# Designing a nanobody against a Spartinivicinus glyoxalase-family protein

The target is a glyoxalase/fosfomycin resistance/dioxygenase domain-containing protein from Spartinivicinus.

Target sequence: MPKIFIFIPVDDAEIAKVFFVETLGFKQERDFFVPKCVESDEIGIRLQMDREIREKNRSQRRIAIFTYFLEKKFLSYCKKIRDQGVKFTLMCSHPGGYAACILDPFGNEIQIESESFDDKDLSIDPNDWPIYKRY

Starting nanobody, numbered sequentially along the chain: QVQLQESGGGLVQAGGSLRLSCAVSGIIFSNAVLYWYRQAPGKQRELVAIITRSGSILYADSAKGRFTISRDNTKNTVYLQMDNLKPEDTAVYYCNALVNKEHYWGQGTQVTVSS

Predicted complex (target, then binder):
């Protein structure tokens, strides 16, 4: 059982489950999700369906709700979900590796980071993202 | 082999209506989550609407109140009814089906809204 839960404001639980599990590849537990490629189950993700909380969060400046890390194949994973329709608001490199920000169907921002630059998929060029920046 | 075929696009005056259809084959349609996306020239593809297996629906803000997504599982078809069309709705419209954790795309249908 996770010791820490992150709540994501969503309008529809089925649409949220489809996005996180079927598009992003998260693991579904009974009542929470575990991010892709996480070996520890100390953190879980739960859905917040309360309308007042959702509307309050939607009216504020967008902030990435959480970040998940990929040990390998960051560029291949990001290309796959982009080709499947996921909207990217950031794609960049920094001294520790790559980072991306995506939007879920409800407008929540989620960050994805690589643990290193050791993605060996040479067929993926980060310059293929029009928004790509090096920092 | 999964195939998606959009139809119903065309030229329409502002304020008019169009109904897009997307016929799907090669999958169990009732297991699919269906999407409409659109892409205007020089812009990124954007979500328009989602309809799930159980019929739950989400619209993008730009589509709310004007567009209606629906599905007919007996005809393996997803629809997008577009009312009160505006020039900014001009784009290629794509259907997308999610099944078995894979997304499949149609080839798109052109919608052009003249002022």
């Amino acid at each position: 059982m996770p010791k820490i839960f992150i709540f994501i404001p969503v309008d529809d639980a089925e649409i949220a489950k489809v996005f996180f599990v079927e598009t992003l590849g998260f693991k579904q537990e009974r009542d929470f999700f575990v991010p892709k490629c996480v070996e520890s189950d100390e953190i879980g993700i739960r859905l917040q369906m309360d309308r007042e909380i959702r509307e309050k969060n939607r009216s504020q400046r967008r902030i990435a709700i959480f970040t998940y890390f990929l040990e390998k194949k960051f560029l291949s994973y990001c290309k796959k979900i982009r080709d499947q329709g996921v909207k990217f608001t950031l794609m960049c490199s920094h001294p520790g590796g790559y980072a991306a920000c995506i939007l879920d169907p409800f407008g929540n921002e989620i960050q994805i980071e690589s643990e290193s630059f050791d993605d060996k998929d040479l067929s993926i060029d980060p310059n293929d993202w029009p928004i790509y920046k090096r920092y | 082999q999964v195939q998606l075929q959009e139809s119903g696009g065309g030229l329409v005056q502002a304020g008019g209506s169009l109904r897009l259809s997307c016929a799907v084959s090669g999958i169990i349609f009732s297991n699919a989550v269906l999407y409409w996306y659109r892409q205007a020239p020089g812009k990124q593809r954007e979500l328009v609407a989602i309809i799930t297996r159980s019929g739950s629906i989400l619209y993008a803000d730009s589509a709310k109140g004007r567009f209606t997504i629906s599905r007919d599982n007996t005809k393996n078809t997803v629809y997008l009814q577009m009312d009160n069309l505006k020039p900014e709705d001009t784009a290629v419209y794509y259907c997308n089906a999610l099944v078995n954790k894979e997304h499949y795309w149609g080839q798109g249908t052109q919608v052009t809204v003249s002022s």

All structures and binding effects described here are computed, not measured.

## CDR1 and CDR2

What does Y35R do in the binder's CDR1?

Prediction: The mutant ranks worse than the parent sequence. Y35 grazes target V18, and arginine extends this to T23 and Q84, but only lightly. Binder Q44 gains a hydrogen bond to the backbone of target F88. Meanwhile binder R45, I50 and H103 lose their links to the target's R82 backbone, P105 and T23, respectively, which may outweigh the gain.

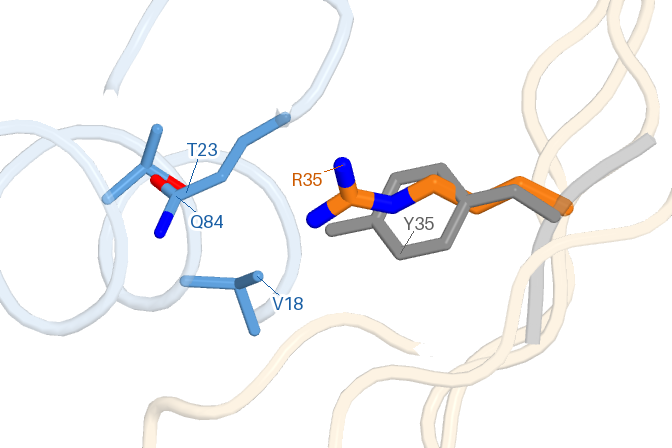
Y35R near target V18, T23 and Q84, with the old side chain gray, the new one orange and target residues blue. Here and below, any dashes link polar atoms that lie close in one sampled model; the description keeps to bonds found in a majority of the models.

How does the nearby mutation V33A fare?

Prediction: It is a poorer predicted binder. V33 rests against target V18, whereas alanine makes no lasting contact, probably because it is too short. Binder R45 also loses its hydrogen bond to the target's R82 backbone.

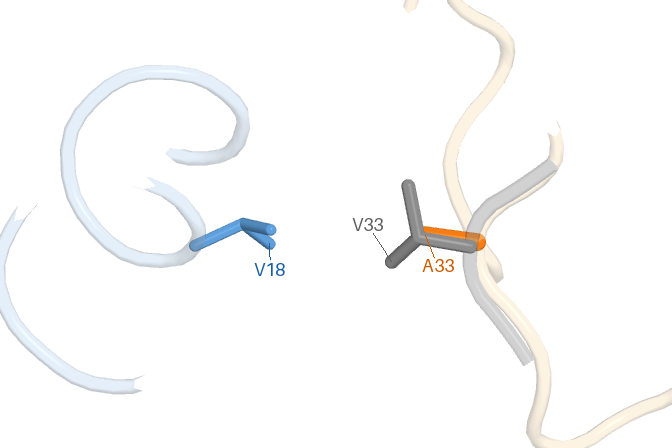
V33A beside target V18.

In CDR2, what follows from T52N?

Prediction: A loss. T52 hydrogen-bonds to target E14 and lies against both E14 and I15. Asparagine keeps only the I15 contact, so being polar appears insufficient here. New contacts from binder Q44 to the target's F88 backbone and from binder I50 to target I15 do not make up the difference.

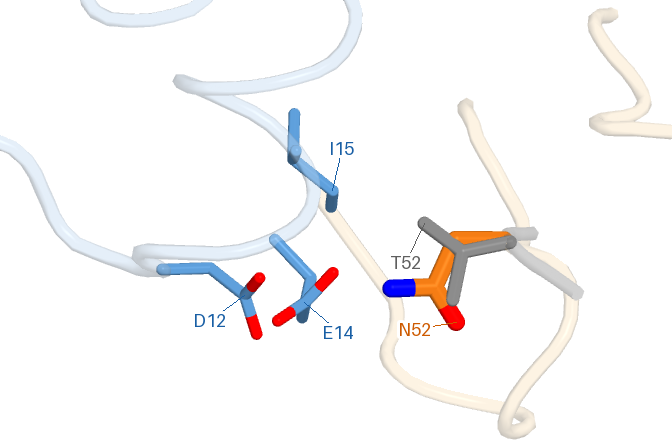
T52N with target D12, E14 and I15.

## CDR3 beside target E22

What happens when K101R exchanges one basic side chain for another?

Prediction: The mutant ranks better and becomes the parent sequence. Both side chains lie against target E22, so the contacts alone do not explain the gain. Arginine's broader spread of positive charge may suit this acidic neighbor.

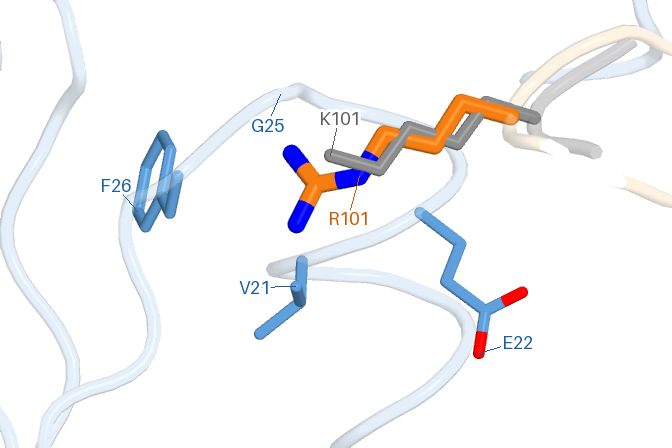
K101R with target V21, E22, G25 and F26.

And with an aromatic ring there, in R101Y?

Prediction: A large loss. Arginine sits against target E22, but the tyrosine mutant cannot be placed reliably on the target. Losing the charge, adding a rigid ring, or both could be responsible.

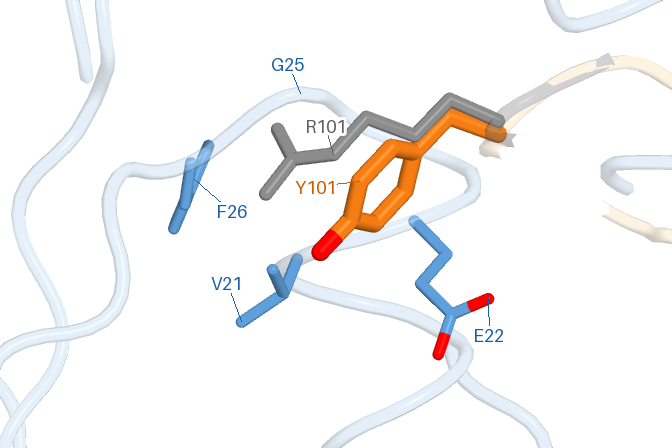
R101Y laid onto the earlier design's pose, with target V21, E22, G25 and F26.

## CDR2 around target I15

What is the effect of L58N on the binder?

Prediction: The mutant ranks far worse. Leucine nestles against target I15, R54, P105 and F106. Asparagine keeps I15 and hydrogen-bonds to R54, but gives up P105 and F106, likely a poor trade on a mostly nonpolar patch.

The changes spread further. Binder Y37 gains contact with target Q84, including a backbone hydrogen bond, and binder S56 meets target I15. Binder R101 leaves target E22, while binder H103 and W105 lose their hydrogen bonds to target T23 and the D83 backbone.

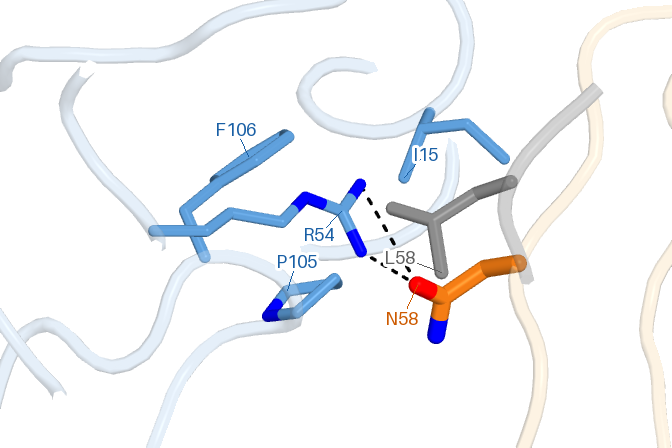
L58N with target I15, R54, P105 and F106.

Two positions away, how does S56I compare with the parent sequence?

Prediction: It is a much poorer predicted binder. The serine hydrogen-bonds to target E14, and with isoleucine the modelled binding arrangement becomes uncertain. Isoleucine has no hydroxyl to offer the carboxylate, and its bulk may also interfere.

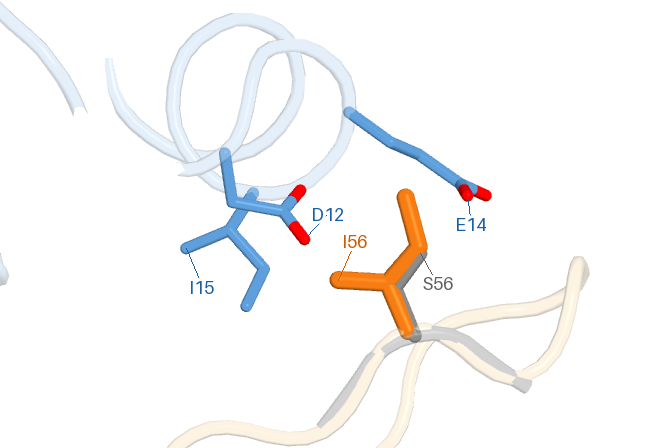
S56I laid onto the earlier design's pose, with target D12, E14 and I15.

What if L58G removes the leucine side chain altogether?

Prediction: The loss is large, and no dependable complex emerges. Glycine has nothing with which to cover target I15, R54, P105 and F106, and it may also make this stretch of the binder more flexible.

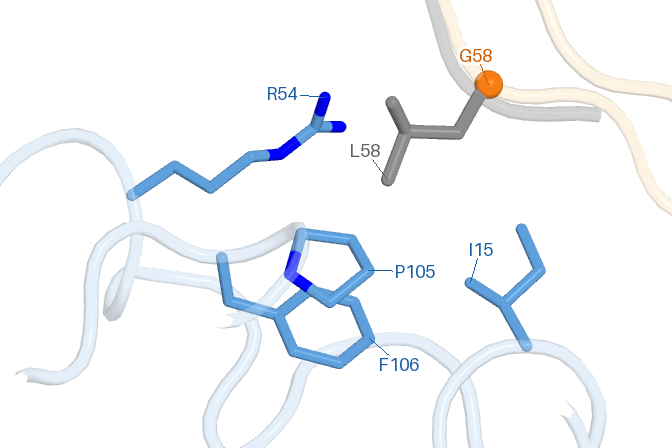
L58G laid onto the earlier design's pose, with target I15, R54, P105 and F106.

## Position 101 in CDR3

What comes of reversing the charge with R101D?

Prediction: The mutant ranks far worse. Where arginine lay against target E22, aspartate brings one negative charge close to another, and repulsion is the likely cost. Together with the lysine and tyrosine results, this suggests a preference for a long, basic side chain.

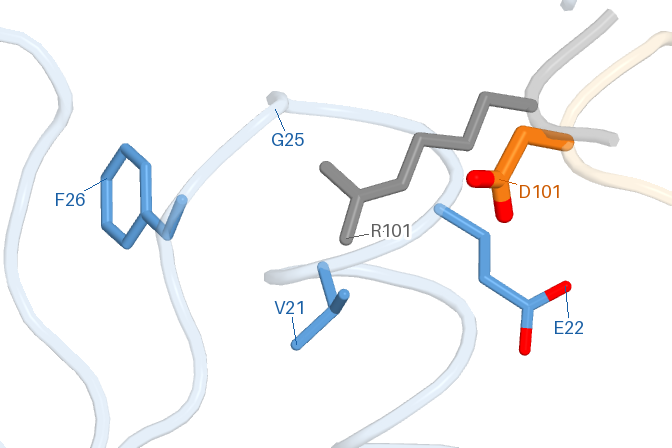
R101D with target V21, E22, G25 and F26.

## CDR2 near target R54 and E14

How does the binder respond to Y59H?

Prediction: A gain, and this mutant, which retains R101, becomes the parent sequence. Tyrosine and histidine both hydrogen-bond to target R54 through their own backbone. That contact is unchanged and leaves the improvement unexplained, though an indirect effect on the binder's shape is possible.

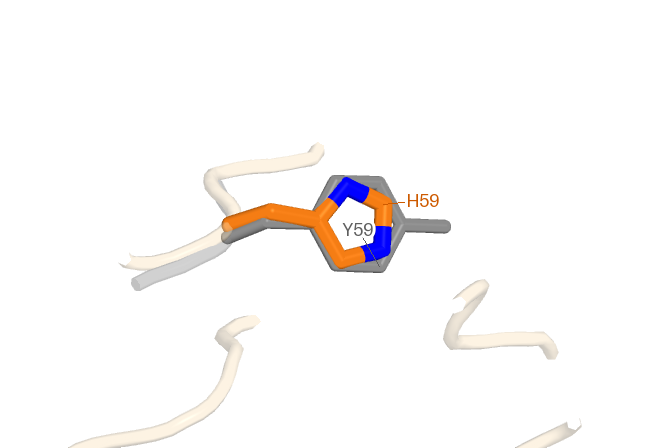
Y59H, with no target residue close enough to be drawn.

With H59 in place, what does S56I do?

Prediction: It ranks far worse than the new parent sequence. The serine that hydrogen-bonds to target E14 is gone, and the mutant again has no trustworthy placement. The need for serine here does not seem to depend on which residue occupies position 59.

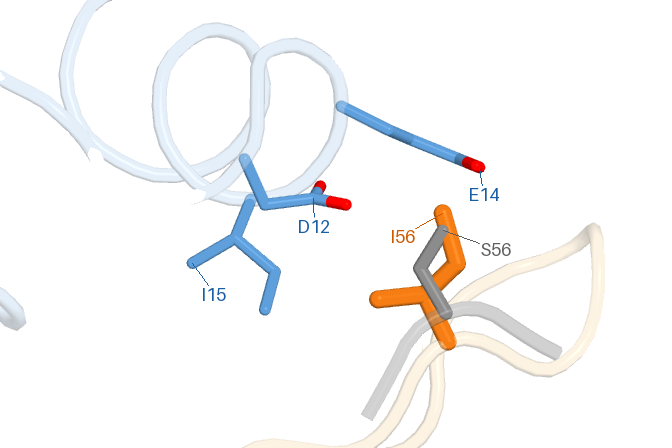
S56I with target D12, E14 and I15.

What about L58I, which swaps leucine for its isomer?

Prediction: This is a far poorer predicted binder. Isoleucine still meets target I15 and F106, but loses leucine's contacts with R54 and P105. It is similarly hydrophobic but branches closer to the backbone, so shape seems to matter here. None of the three replacements at binder position 58 shows leucine's contact with target P105.

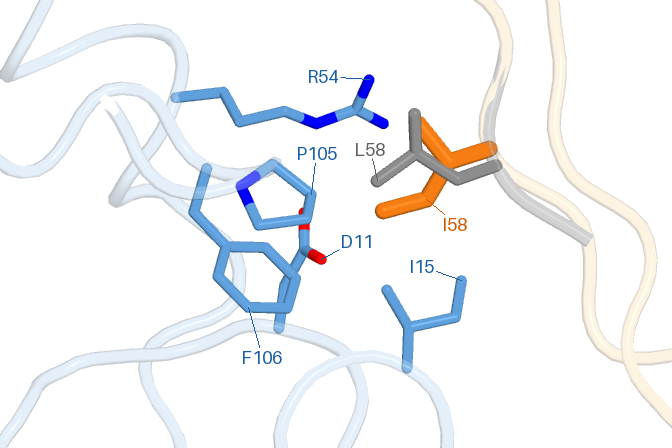
L58I with target D11, I15, R54, P105 and F106.

Where does T52M leave the design?

Prediction: With a large loss. Threonine fits against target E14 and I15 and hydrogen-bonds to E14, whereas the methionine mutant yields no convincing complex. Both asparagine and methionine lack threonine's hydroxyl and compact branched shape, either of which may be what this spot needs.

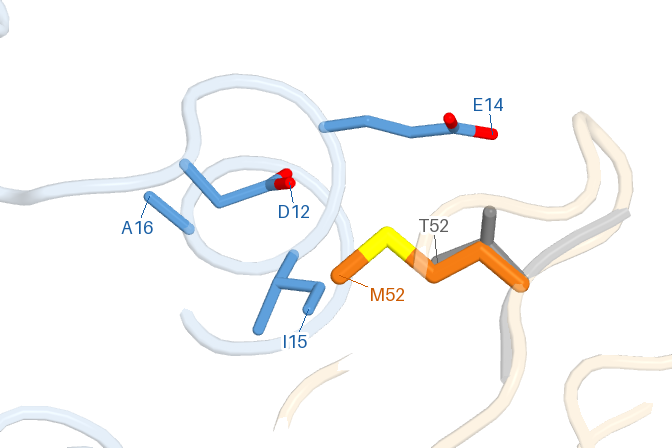
T52M laid onto the earlier design's pose, with target D12, E14, I15 and A16.

## CDR3 near target Q84

What is the result of N96G?

Prediction: The mutant ranks far worse, and its position on the target is uncertain. N96 only brushes target Q84, which hardly accounts for so large a loss. The asparagine may help support CDR3, or glycine may leave the base of the loop too mobile.

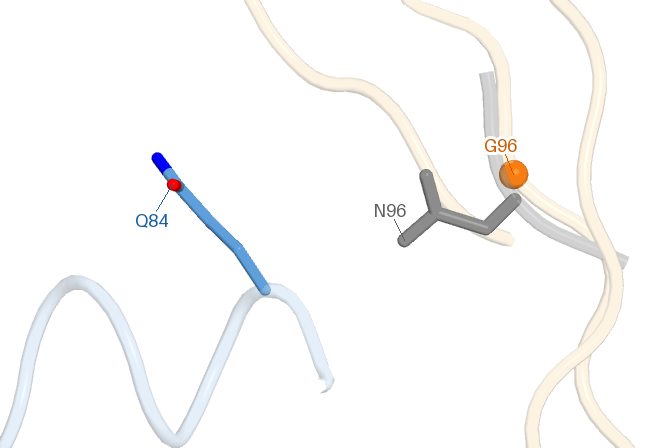
N96G beside target Q84.

Further along the loop, how does H103R fare?

Prediction: It is a poorer predicted binder. Like histidine, arginine hydrogen-bonds to target T23 and lies against Q84. It adds a hydrogen bond to the Q84 backbone, as does binder Y37, but binder W105 loses contact with target G85. The contacts give no clear reason for the loss, and the extra hydrogen bonds do not translate into a better ranking.

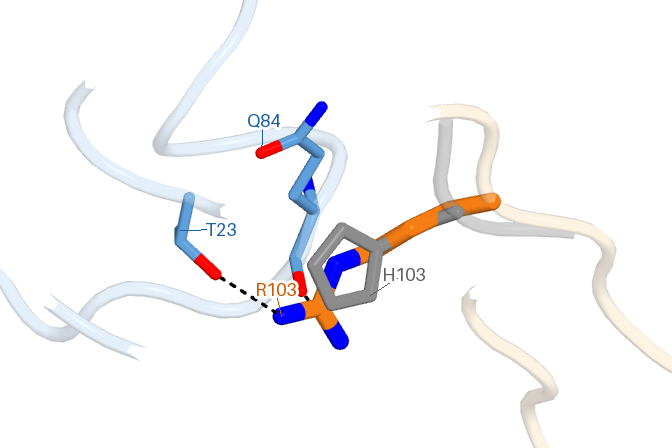
H103R with target T23 and Q84.

## Position 56 in CDR2

What does leucine do at this position, in S56L?

Prediction: A large loss, with no reliable placement on the target. Like isoleucine, leucine cannot supply serine's hydrogen bond to target E14. Since both branching patterns fare badly, the likely cause is something they share, namely greater bulk or a missing hydroxyl.

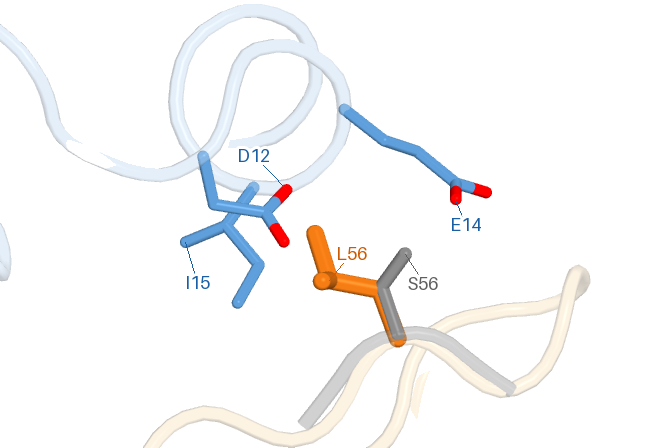
S56L laid onto the earlier design's pose, with target D12, E14 and I15.

## The resulting design

The best design carries K101R and Y59H. It ranks better than the starting nanobody, and its interface is predicted with confidence.

Final sequence: QVQLQESGGGLVQAGGSLRLSCAVSGIIFSNAVLYWYRQAPGKQRELVAIITRSGSILHADSAKGRFTISRDNTKNTVYLQMDNLKPEDTAVYYCNALVNREHYWGQGTQVTVSS

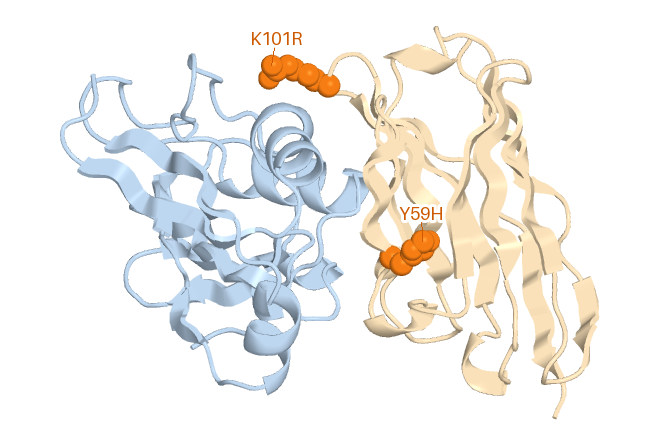
The whole final complex, with the target pale blue, the binder pale orange and the side chains that differ from the start as orange spheres.

## What this target wants from a binder

The predictions favor small hydroxyl-bearing side chains around target E14, supplied by binder T52, S54 and S56. On the neighboring patch of target I15, P105 and F106, they favor leucine at binder position 58, and at target V18 they prefer binder V33 to alanine.

Target E22 appears to suit basic partners: binder R53 forms a salt bridge with it, and arginine ranks best of the residues tried at 101. Histidine is favored over arginine at binder 103, beside target T23 and Q84, and over tyrosine at 59, for unclear reasons.

Several other modelled contacts are untested by mutation. Binder D61 forms salt bridges with target R54 and R58, binder W105 meets target D83, Q84 and G85, and binder Y37, I50 and L98 lie against target G85, P105 and E22, respectively.

The predictions argue against bulky nonpolar residues at binder 52 and 56, asparagine at 52, and asparagine, glycine or isoleucine at 58. They also disfavor aspartate or tyrosine at 101, and replacing binder Y35 with arginine or N96 with glycine, even though Y35 and N96 make only slight contact with the target.